Scientist: The target is a Polymerase beta nucleotidyltransferase domain-containing protein from Bacteria.

Target sequence: MNSVQNEPLLILEKLKKLNLYKVILFGSFAYGQPDKDSDVDLIVITDDTYFPKNYQEKSDLYLKVSDKLTDMAGKIPIDLIVYTKSMYEQFVQAGSLFSREISENGVVLYEKDHEGMAGQSQ

Starting binder, a nanobody numbered sequentially along its chain: QVQLVESGGGLVQAGGSLRLSCAASGFTDSIIRMAWYRQAPGKEREWVAAIDVLSGYIRYADSVKGRFTISRDNAKNTVYLQMNSLKPEDTAVYYCNVLLLLPGFRMEEYWGQGTQVTVSA

Predicted starting complex, target first:
């Protein structure tokens, strides 16, 4: 790792092959002072409108995203949360302290259909 | 909380075969993916093969397709890597890797200690 600030962008590059709605960086890389051993904390939101019905569907959702990151396993510690768009909407509606932290302070690394206006639609 | 024990490494001539095993113990009911990685001297660790525990979906790195086969014993939480037509460039320490999906949607990753595979010309 030659630059701590490059890790989230390297991860995003691998994820762009997926059908994504949004990718949000949080934790020390977003609002703290990350070091070499800090996790890159990400919420990856797929552009899907379903809720996983059982453990297998939850597993499949996570693995779809994690499988794009196999080249990075063991090199960069990643703390990964995976939602469908429907799950993310429910997460925001719940209004928890964490969901408010994400909505207010998260760094949006990618957002579908807002690339020309990304800085305005966070 | 998960322990992984690899075995089956050794020295083999080019063109030969080896079968690696990795036995998982501990909180194994939460394992959702088992995989093999390898690391050659002076190189970064690279992914080799993976199998999804629930669906059985299997995938391989391009460099090993057609030569290596990953499989799993469902009853024993043991993953295997059958390596055929071995080449000197397959020389590496081979690592077992598992992903767990824990309550609260927590994901944990565990690594074995590795087993040496050496392929002589």
């Amino acid at each position: 790792m030659n630059s701590v600030q490059n890790e989230p962008l390297l991860i995003l590059e691998k994820l762009k092959k997926l059908n994504l709605y949004k990718v949000i960086l949080f934790g020390s890389f977003a609002y703290g002072q990350p070091d070499k051993d800090s996790d890159v904390d990400l919420i990856v939101i797929t552009d899907d409108t379903y809720f996983p019905k059982n453990y297998q569907e939850k597993s499949d959702l996570y693995l779809k995203v994690s499988d794009k990151l196999t080249d990075m396993a063991g090199k960069i510690p990643i703390d990964l949360i995976v939602y469908t768009k429907s799950m993310y909407e429910q997460f925001v509606q719940a209004g928890s302290l964490f969901s408010r932290e994400i909505s207010e302070n998260g760094v949006v690394l990618y957002e579908k259909d807002h690339e020309g206006m990304a800085g305005q639609s966070q | 909380q998960v322990q992984l024990v690899e075995s089956g490494g050794g020295l083999v001539q080019a063109g030969g075969s080896l079968r690696l095993s990795c036995a998982a113990s501990g909180f194994t009911d939460s394992i959702i993916r088992m995989a093999w990685y390898r690391q050659a001297p002076g190189k970064e660790r690279e992914w080799v093969a993976a199998i999804d525990v629930l669906s059985g979906y299997i995938r391989y790195a391009d460099s090993v397709k057609g030569r290596f086969t990953i499989s799993r014993d469902n009853a024993k939480n043991t993953v295997y890597l059958q390596m055929n037509s071995l080449k000197p460039e397959d020389t590496a320490v081979y690592y077992c890797n598992v992903l767990l999906l824990l309550p609260g949607f927590r994901m944990e990753e565990y690594w074995g200690q590795g087993t040496q595979v050496t392929v002589s010309a």

Everything said here about structure or binding comes from computation, not from measurement.

Scientist: Start with Tyr57Arg, in the binder's CDR2. Is this mutant predicted to be the better binder?

Colleague: Yes, it is predicted better, so Arg57 is carried forward into the current lead. Tyr57 has no lasting contact with the target, whereas Arg57 forms a salt bridge with the target's Asp67. Nearby, the binder's Arg33 picks up a hydrogen bond to target Ser66, while its Tyr37 lets go of the backbone of Thr70. A likely reason for the gain is charge: a positive side chain replaces a neutral one beside an acidic residue.

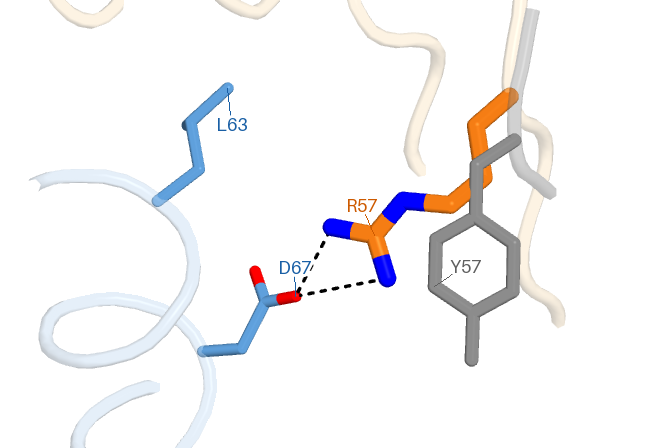
Tyr57Arg in close-up, with the old side chain in gray, the new one in orange and the target's Leu63 and Asp67 in blue. Only one of the repeated predictions is pictured each time, with dashes for its possible hydrogen bonds; the text counts only contacts that most of the models share.

Scientist: Now Arg106Leu, in CDR3. How would you evaluate its effect on the affinity of the binder for the target?

Colleague: Predicted affinity decreases, and the current lead keeps Arg106. That arginine forms a salt bridge with the target's Asp79. Leu106 has no steady contact with the target at all. Leucine carries no charge, so it can't replace the salt bridge, and that probably accounts for the drop.

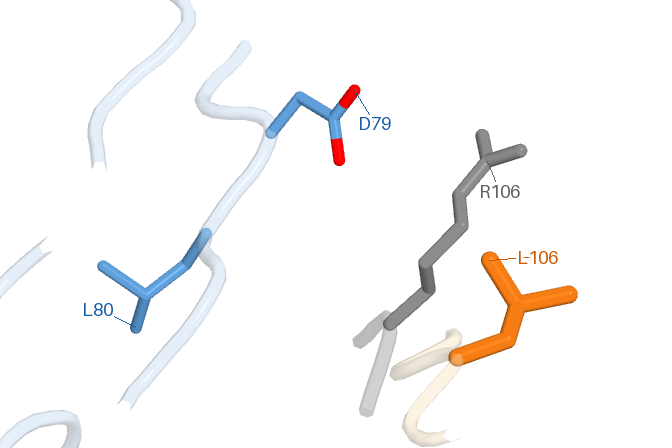
Arg106Leu in close-up, with the target's Asp79 and Leu80.

Scientist: Next, a double mutant, Ile32Gly plus Asp52Pro, with one edit in CDR1 and the other in CDR2. Does it bring about stronger binding than the current lead?

Colleague: No, binding is predicted to weaken, and by a large margin, so neither edit is kept. In the lead, Ile32 nestles against the target's Tyr55, Ser59 and Leu63, and Asp52 also rests on Leu63. For the double mutant, the model can't place the binder with any confidence, so there are no new contacts to compare. Glycine has no side chain to fill Ile32's place, which may be a large part of the problem, but this mutant alone can't divide the blame between the two edits.

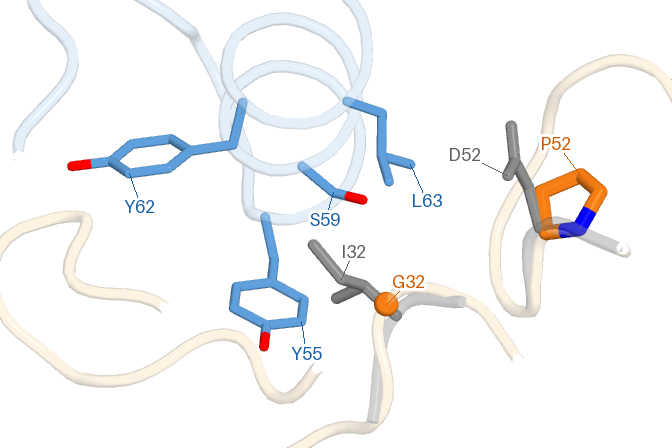
Ile32Gly plus Asp52Pro laid onto the earlier design's pose, with the target's Tyr55, Ser59, Tyr62 and Leu63.

Scientist: Another pair: Ile32Leu in CDR1 plus Arg59Tyr in CDR2. Is it deleterious to binding of the target?

Colleague: Yes, it is predicted to be deleterious, and the current lead stays unchanged. Leu32 touches the target's Ser59 and Tyr62, but no longer Tyr55 or Leu63. Arg59 had lain against Asp67 and formed a salt bridge with it; Tyr59 has no steady contact. Other binder residues lose out too: Arg57 drops its own salt bridge with Asp67, Arg33 its hydrogen bond to Ser66, and Trp47 its contact with Thr70. Losing positive charge beside Asp67 plausibly hurts, though the shares of the two edits can't be separated here.

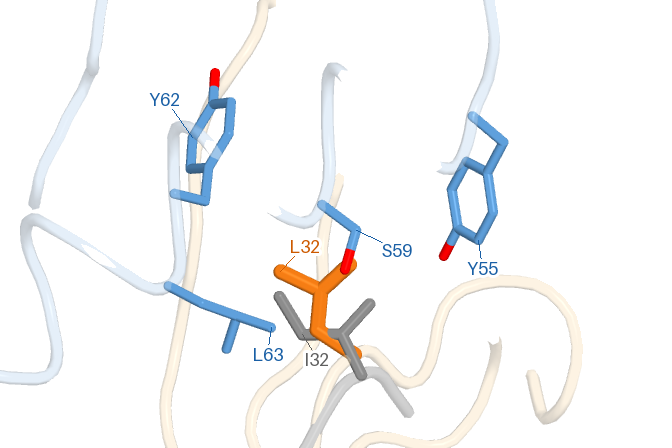
Ile32Leu in close-up, with the target's Tyr55, Ser59, Tyr62 and Leu63.

Scientist: Consider Arg33Trp in CDR1 plus Asp52Tyr in CDR2. Would you be able to tell me whether this pair damages the interface between the binder and the target?

Colleague: Yes, binding likely suffers, and severely, according to the predictions. Neither edit is carried forward. Arg33 does three things in the lead: it rests on the target's Leu63, hydrogen-bonds to Ser66 and forms a salt bridge with Asp67. Asp52 touches Leu63. The mutant has no reliably modelled pose, so we can't say what Trp33 or Tyr52 would touch. Tryptophan can't supply arginine's positive charge, which may contribute, but the two edits came together and the loss belongs to the pair.

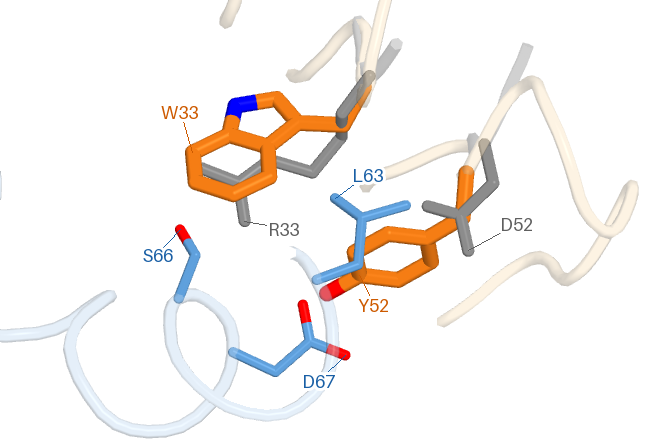
Arg33Trp plus Asp52Tyr laid onto the earlier design's pose, with the target's Leu63, Ser66 and Asp67.

Scientist: Phe105Arg, in CDR3. What happens to binding in this mutant?

Colleague: It likely goes down, and the predicted drop is large, so Phe105 stays in the current lead. Phe105 sits among the target's Lys58, Tyr62, Tyr83 and Met87, and its backbone hydrogen-bonds to Tyr62. With arginine there, the modelled binder settles in a different position. Arg105 now lies against Pro77 and Ile78, and its side chain hydrogen-bonds to the backbone of Pro77. My inference is that a charged side chain is a poor substitute for an aromatic one in a pocket made largely of aromatic and nonpolar side chains.

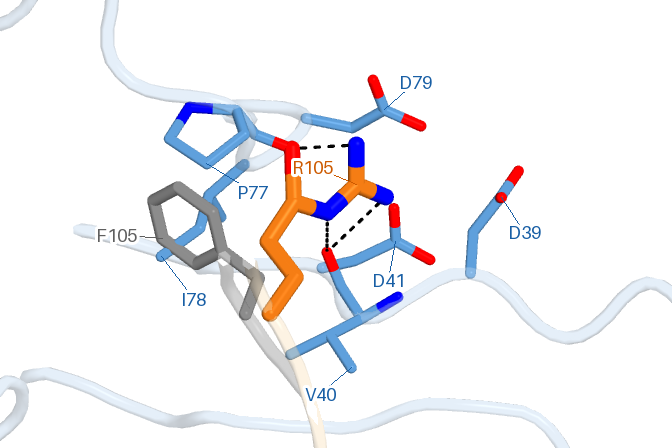
Phe105Arg in close-up, with the old binder laid onto the new pose and the target's Asp39, Val40, Asp41, Pro77, Ile78 and Asp79.

Scientist: Back to CDR2, with Ser55His. Is this mutant predicted to be the better binder here?

Colleague: No, it is predicted worse, and the current lead keeps Ser55. The contacts alone would suggest otherwise. Ser55 only grazes the target's Gln56, while His55 rests on both Gln56 and Asp60 and hydrogen-bonds to them. Tyr37 even regains its hydrogen bond to the backbone of Thr70. Nothing in this list explains the decline, so I'd leave the cause open. It's a useful reminder that more contacts don't guarantee a better prediction.

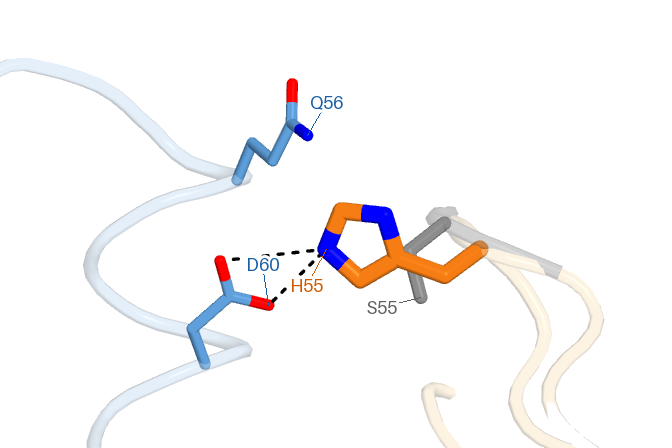
Ser55His in close-up, with the target's Gln56 and Asp60.

Scientist: Two edits in CDR3: Pro103Arg plus Met107Ala. Evaluate their effect on affinity.

Colleague: Predicted affinity increases, and both edits enter the current lead. Residue 103 has no steady contact with the target either as proline or as arginine. Met107 touches the target's Tyr62 and Leu80; Ala107 keeps only Tyr62. The gains are elsewhere: Leu99 now meets Tyr62, Phe105 reaches Pro52, and Tyr37 hydrogen-bonds to the backbone of Thr70. Perhaps the smaller alanine lets neighboring residues sit closer, but with two edits made at once, neither can claim the improvement yet.

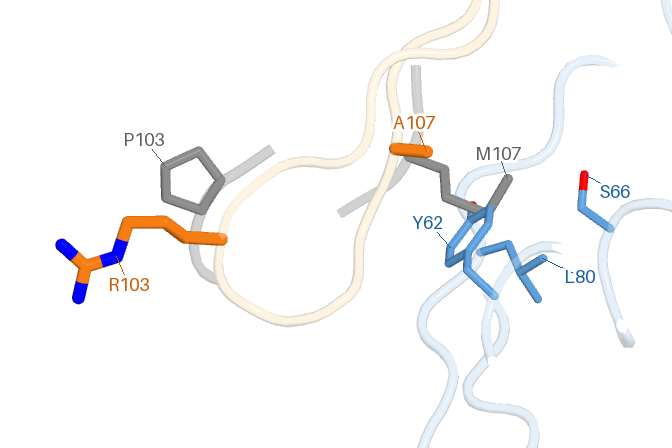
Pro103Arg plus Met107Ala in close-up, with the target's Tyr62, Ser66 and Leu80.

Scientist: Leu54Val, in CDR2. Does it bring about stronger binding than the current lead?

Colleague: Yes, stronger binding is predicted, and Val54 joins the current lead. Leu54 lies against the target's Tyr55 and Gln56. Val54 keeps both of those contacts and adds Ser59. The change is subtle, one nonpolar side chain for a slightly smaller one, so the likeliest reading is that valine's shape fits this spot a little better.

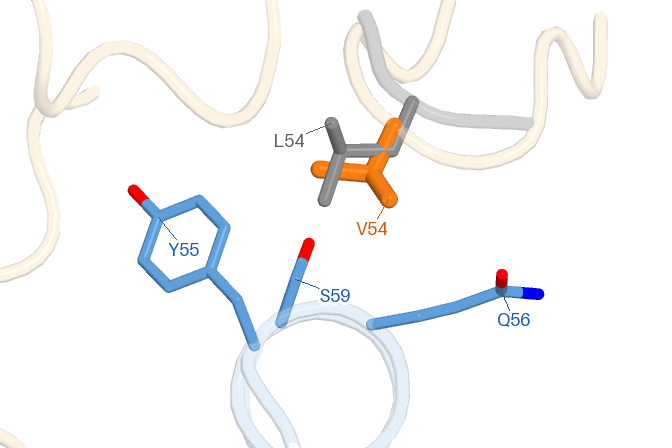
Leu54Val in close-up, with the target's Tyr55, Gln56 and Ser59.

Scientist: Asp52Pro comes up again, this time on its own. Is it deleterious to binding of the target?

Colleague: No, it is predicted to be neutral, roughly level with the current lead, which keeps Asp52. That aspartate touches Leu63 but also sits close to two target residues of the same charge, Asp60 and Asp67. Pro52 removes the like charges and makes only slight contact with Leu63. Around it, Arg57 loses its salt bridge with Asp67 and Glu44 loses its own with Lys75, while Trp47's backbone gains a hydrogen bond to Asp71. Relief from repulsion may offset the lost contacts. The result also suggests that Ile32Gly did much of the harm in the earlier pair, although the lead has changed since then.

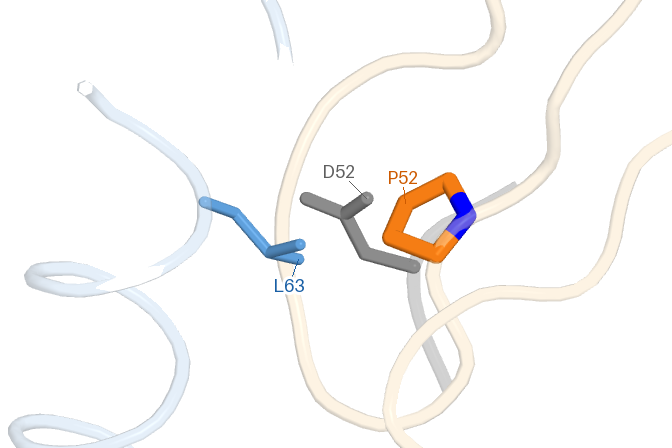
Asp52Pro in close-up, with the target's Leu63.

Scientist: Arg59Lys keeps the positive charge in CDR2. Would you be able to tell me whether it damages the interface?

Colleague: Yes, binding likely suffers by this prediction, and Arg59 remains in the lead. Lys59 still forms a salt bridge with the target's Asp67, but it no longer lies against that residue as Arg59 does. Arg57 loses its salt bridge with Asp67 as well, while Asp29's backbone gains a hydrogen bond to Tyr55. Charge alone evidently isn't enough here; arginine's larger charged group probably suits Asp67 better.

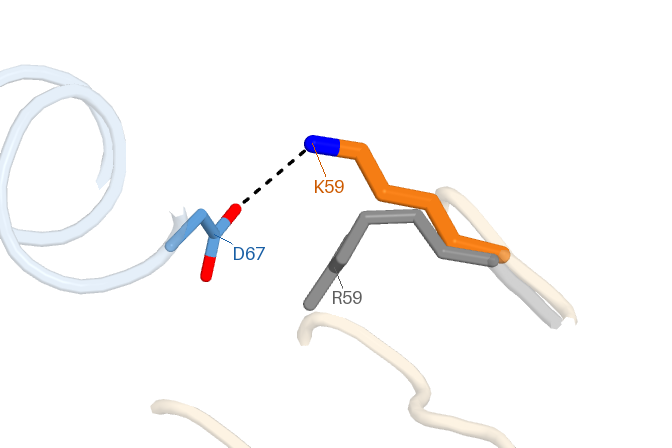
Arg59Lys in close-up, with the target's Asp67.

Scientist: Ile32Val is a small trim in CDR1. What happens to binding in this mutant?

Colleague: It likely goes down, so Ile32 stays. The isoleucine touches the target's Tyr55, Ser59, Tyr62 and Leu63. Val32 holds on to three of those but loses Tyr62. Valine is one carbon smaller, and that missing bulk is the probable reason.

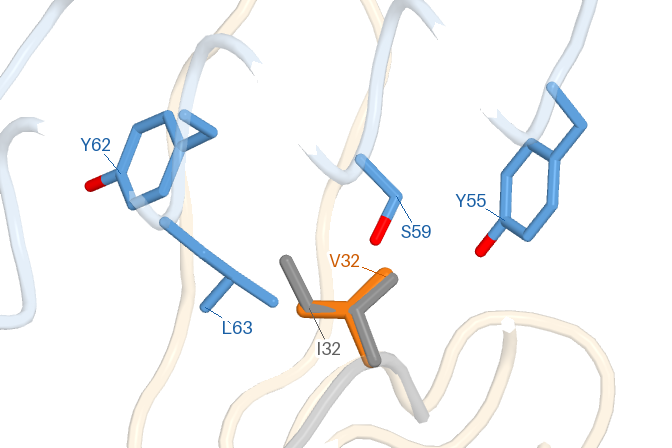
Ile32Val in close-up, with the target's Tyr55, Ser59, Tyr62 and Leu63.

Scientist: Ala107Met restores the original CDR3 residue while leaving Arg103 in place. Is the mutant predicted to be the better binder?

Colleague: No, it is predicted worse, and the lead keeps Ala107. Met107 touches more of the target, reaching Tyr62, Ser66 and Leu80 where Ala107 meets only Tyr62. Yet Ser30's backbone loses its hydrogen bond to Tyr55, and Ile32 loses Tyr62. The larger side chain may be crowding its neighbors. This also isolates one half of the earlier pair: with Arg103 present, alanine is favored over methionine at 107. What Arg103 itself contributes remains unknown.

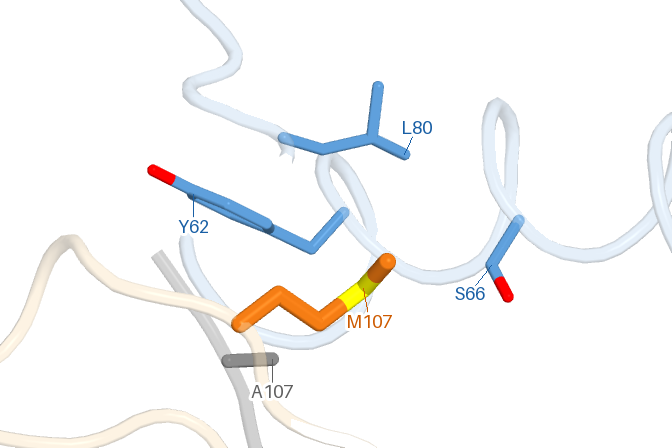
Ala107Met in close-up, with the target's Tyr62, Ser66 and Leu80.

Scientist: Arg33Met, in CDR1. Evaluate its effect on affinity.

Colleague: Predicted affinity decreases, and Arg33 is retained. Met33 still rests on the target's Leu63, but the hydrogen bond to Ser66 and the salt bridge with Asp67 both disappear. Leu99 also loses its contact with Tyr62. Methionine can cover the nonpolar part of arginine's job but not the charged part, which fits the result.

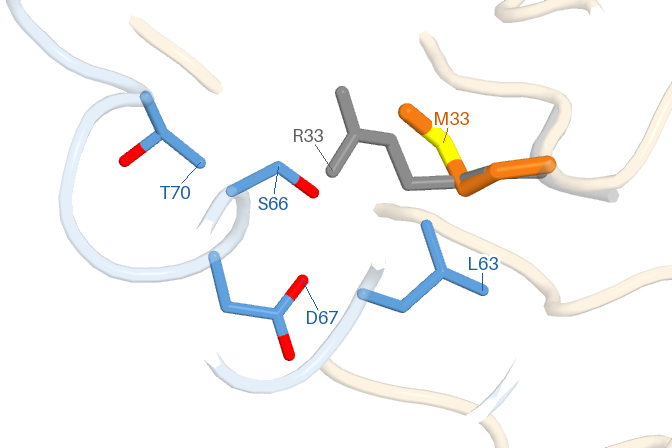
Arg33Met in close-up, with the target's Leu63, Ser66, Asp67 and Thr70.

Scientist: And Arg33Tyr in CDR1 plus Phe105Glu in CDR3. Does this pair bring about stronger binding than the current lead?

Colleague: No, binding is predicted to weaken greatly, and neither edit is kept. The lead has Arg33 on Leu63, Ser66 and Asp67 of the target, and Phe105 against Pro52, Lys58 and Met87, with a backbone-to-backbone hydrogen bond to Val82. The model offers no trustworthy pose for the mutant. The pair removes a positive charge at one position and an aromatic ring at the other, and either loss could matter; their shares can't be told apart.

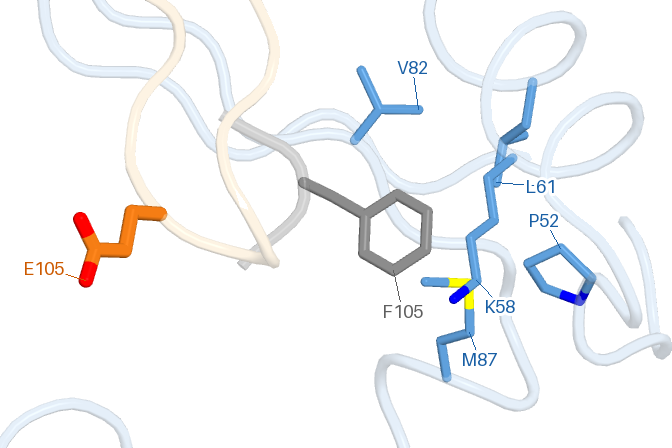
Phe105Glu laid onto the earlier design's pose, with the target's Pro52, Lys58, Leu61, Val82 and Met87.

Scientist: So which design stands as the overall best?

Colleague: The one carrying Leu54Val, Tyr57Arg, Pro103Arg and Met107Ala. It is predicted to be far better than the starting binder, and its interface is modelled with confidence.

Final sequence: QVQLVESGGGLVQAGGSLRLSCAASGFTDSIIRMAWYRQAPGKEREWVAAIDVVSGRIRYADSVKGRFTISRDNAKNTVYLQMNSLKPEDTAVYYCNVLLLLRGFRAEEYWGQGTQVTVSA

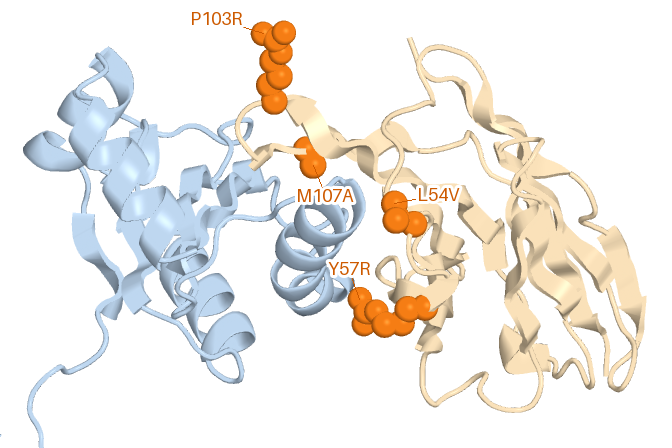
The whole final complex, with the target in pale blue, the binder in pale orange and the side chains that differ from the start shown as orange spheres.

Scientist: What does this target want from a binder, then?

Colleague: The predictions favor positive charge around the target's Asp67, supplied by arginine at 33, 57 and 59. At 33, methionine alone is predicted worse, and tryptophan and tyrosine appear only in pairs that fare much worse. At 59, even lysine falls short. Arg106 matters in the same way for Asp79, where leucine fails.

They also favor well-fitted nonpolar side chains. Position 32 wants isoleucine: valine is predicted worse, and leucine and glycine both appear in losing pairs. Position 54 prefers valine to leucine. Position 105 wants phenylalanine, since arginine costs a great deal and glutamate belongs to a pair that does too. Position 107 favors small alanine over methionine.

Scientist: And what should a designer avoid, or leave open?

Colleague: Avoid removing the charge at 33 or 106, trimming Ile32, or putting a charged side chain at 105. Serine is favored over histidine at 55, for reasons the contacts don't show. Position 52 tolerates proline on its own, while tyrosine there was seen only alongside a change at 33. Arg103 is an open question. And don't judge an edit by its number of contacts: His55 and Met107 both touch more of the target, yet both are predicted to bind less well.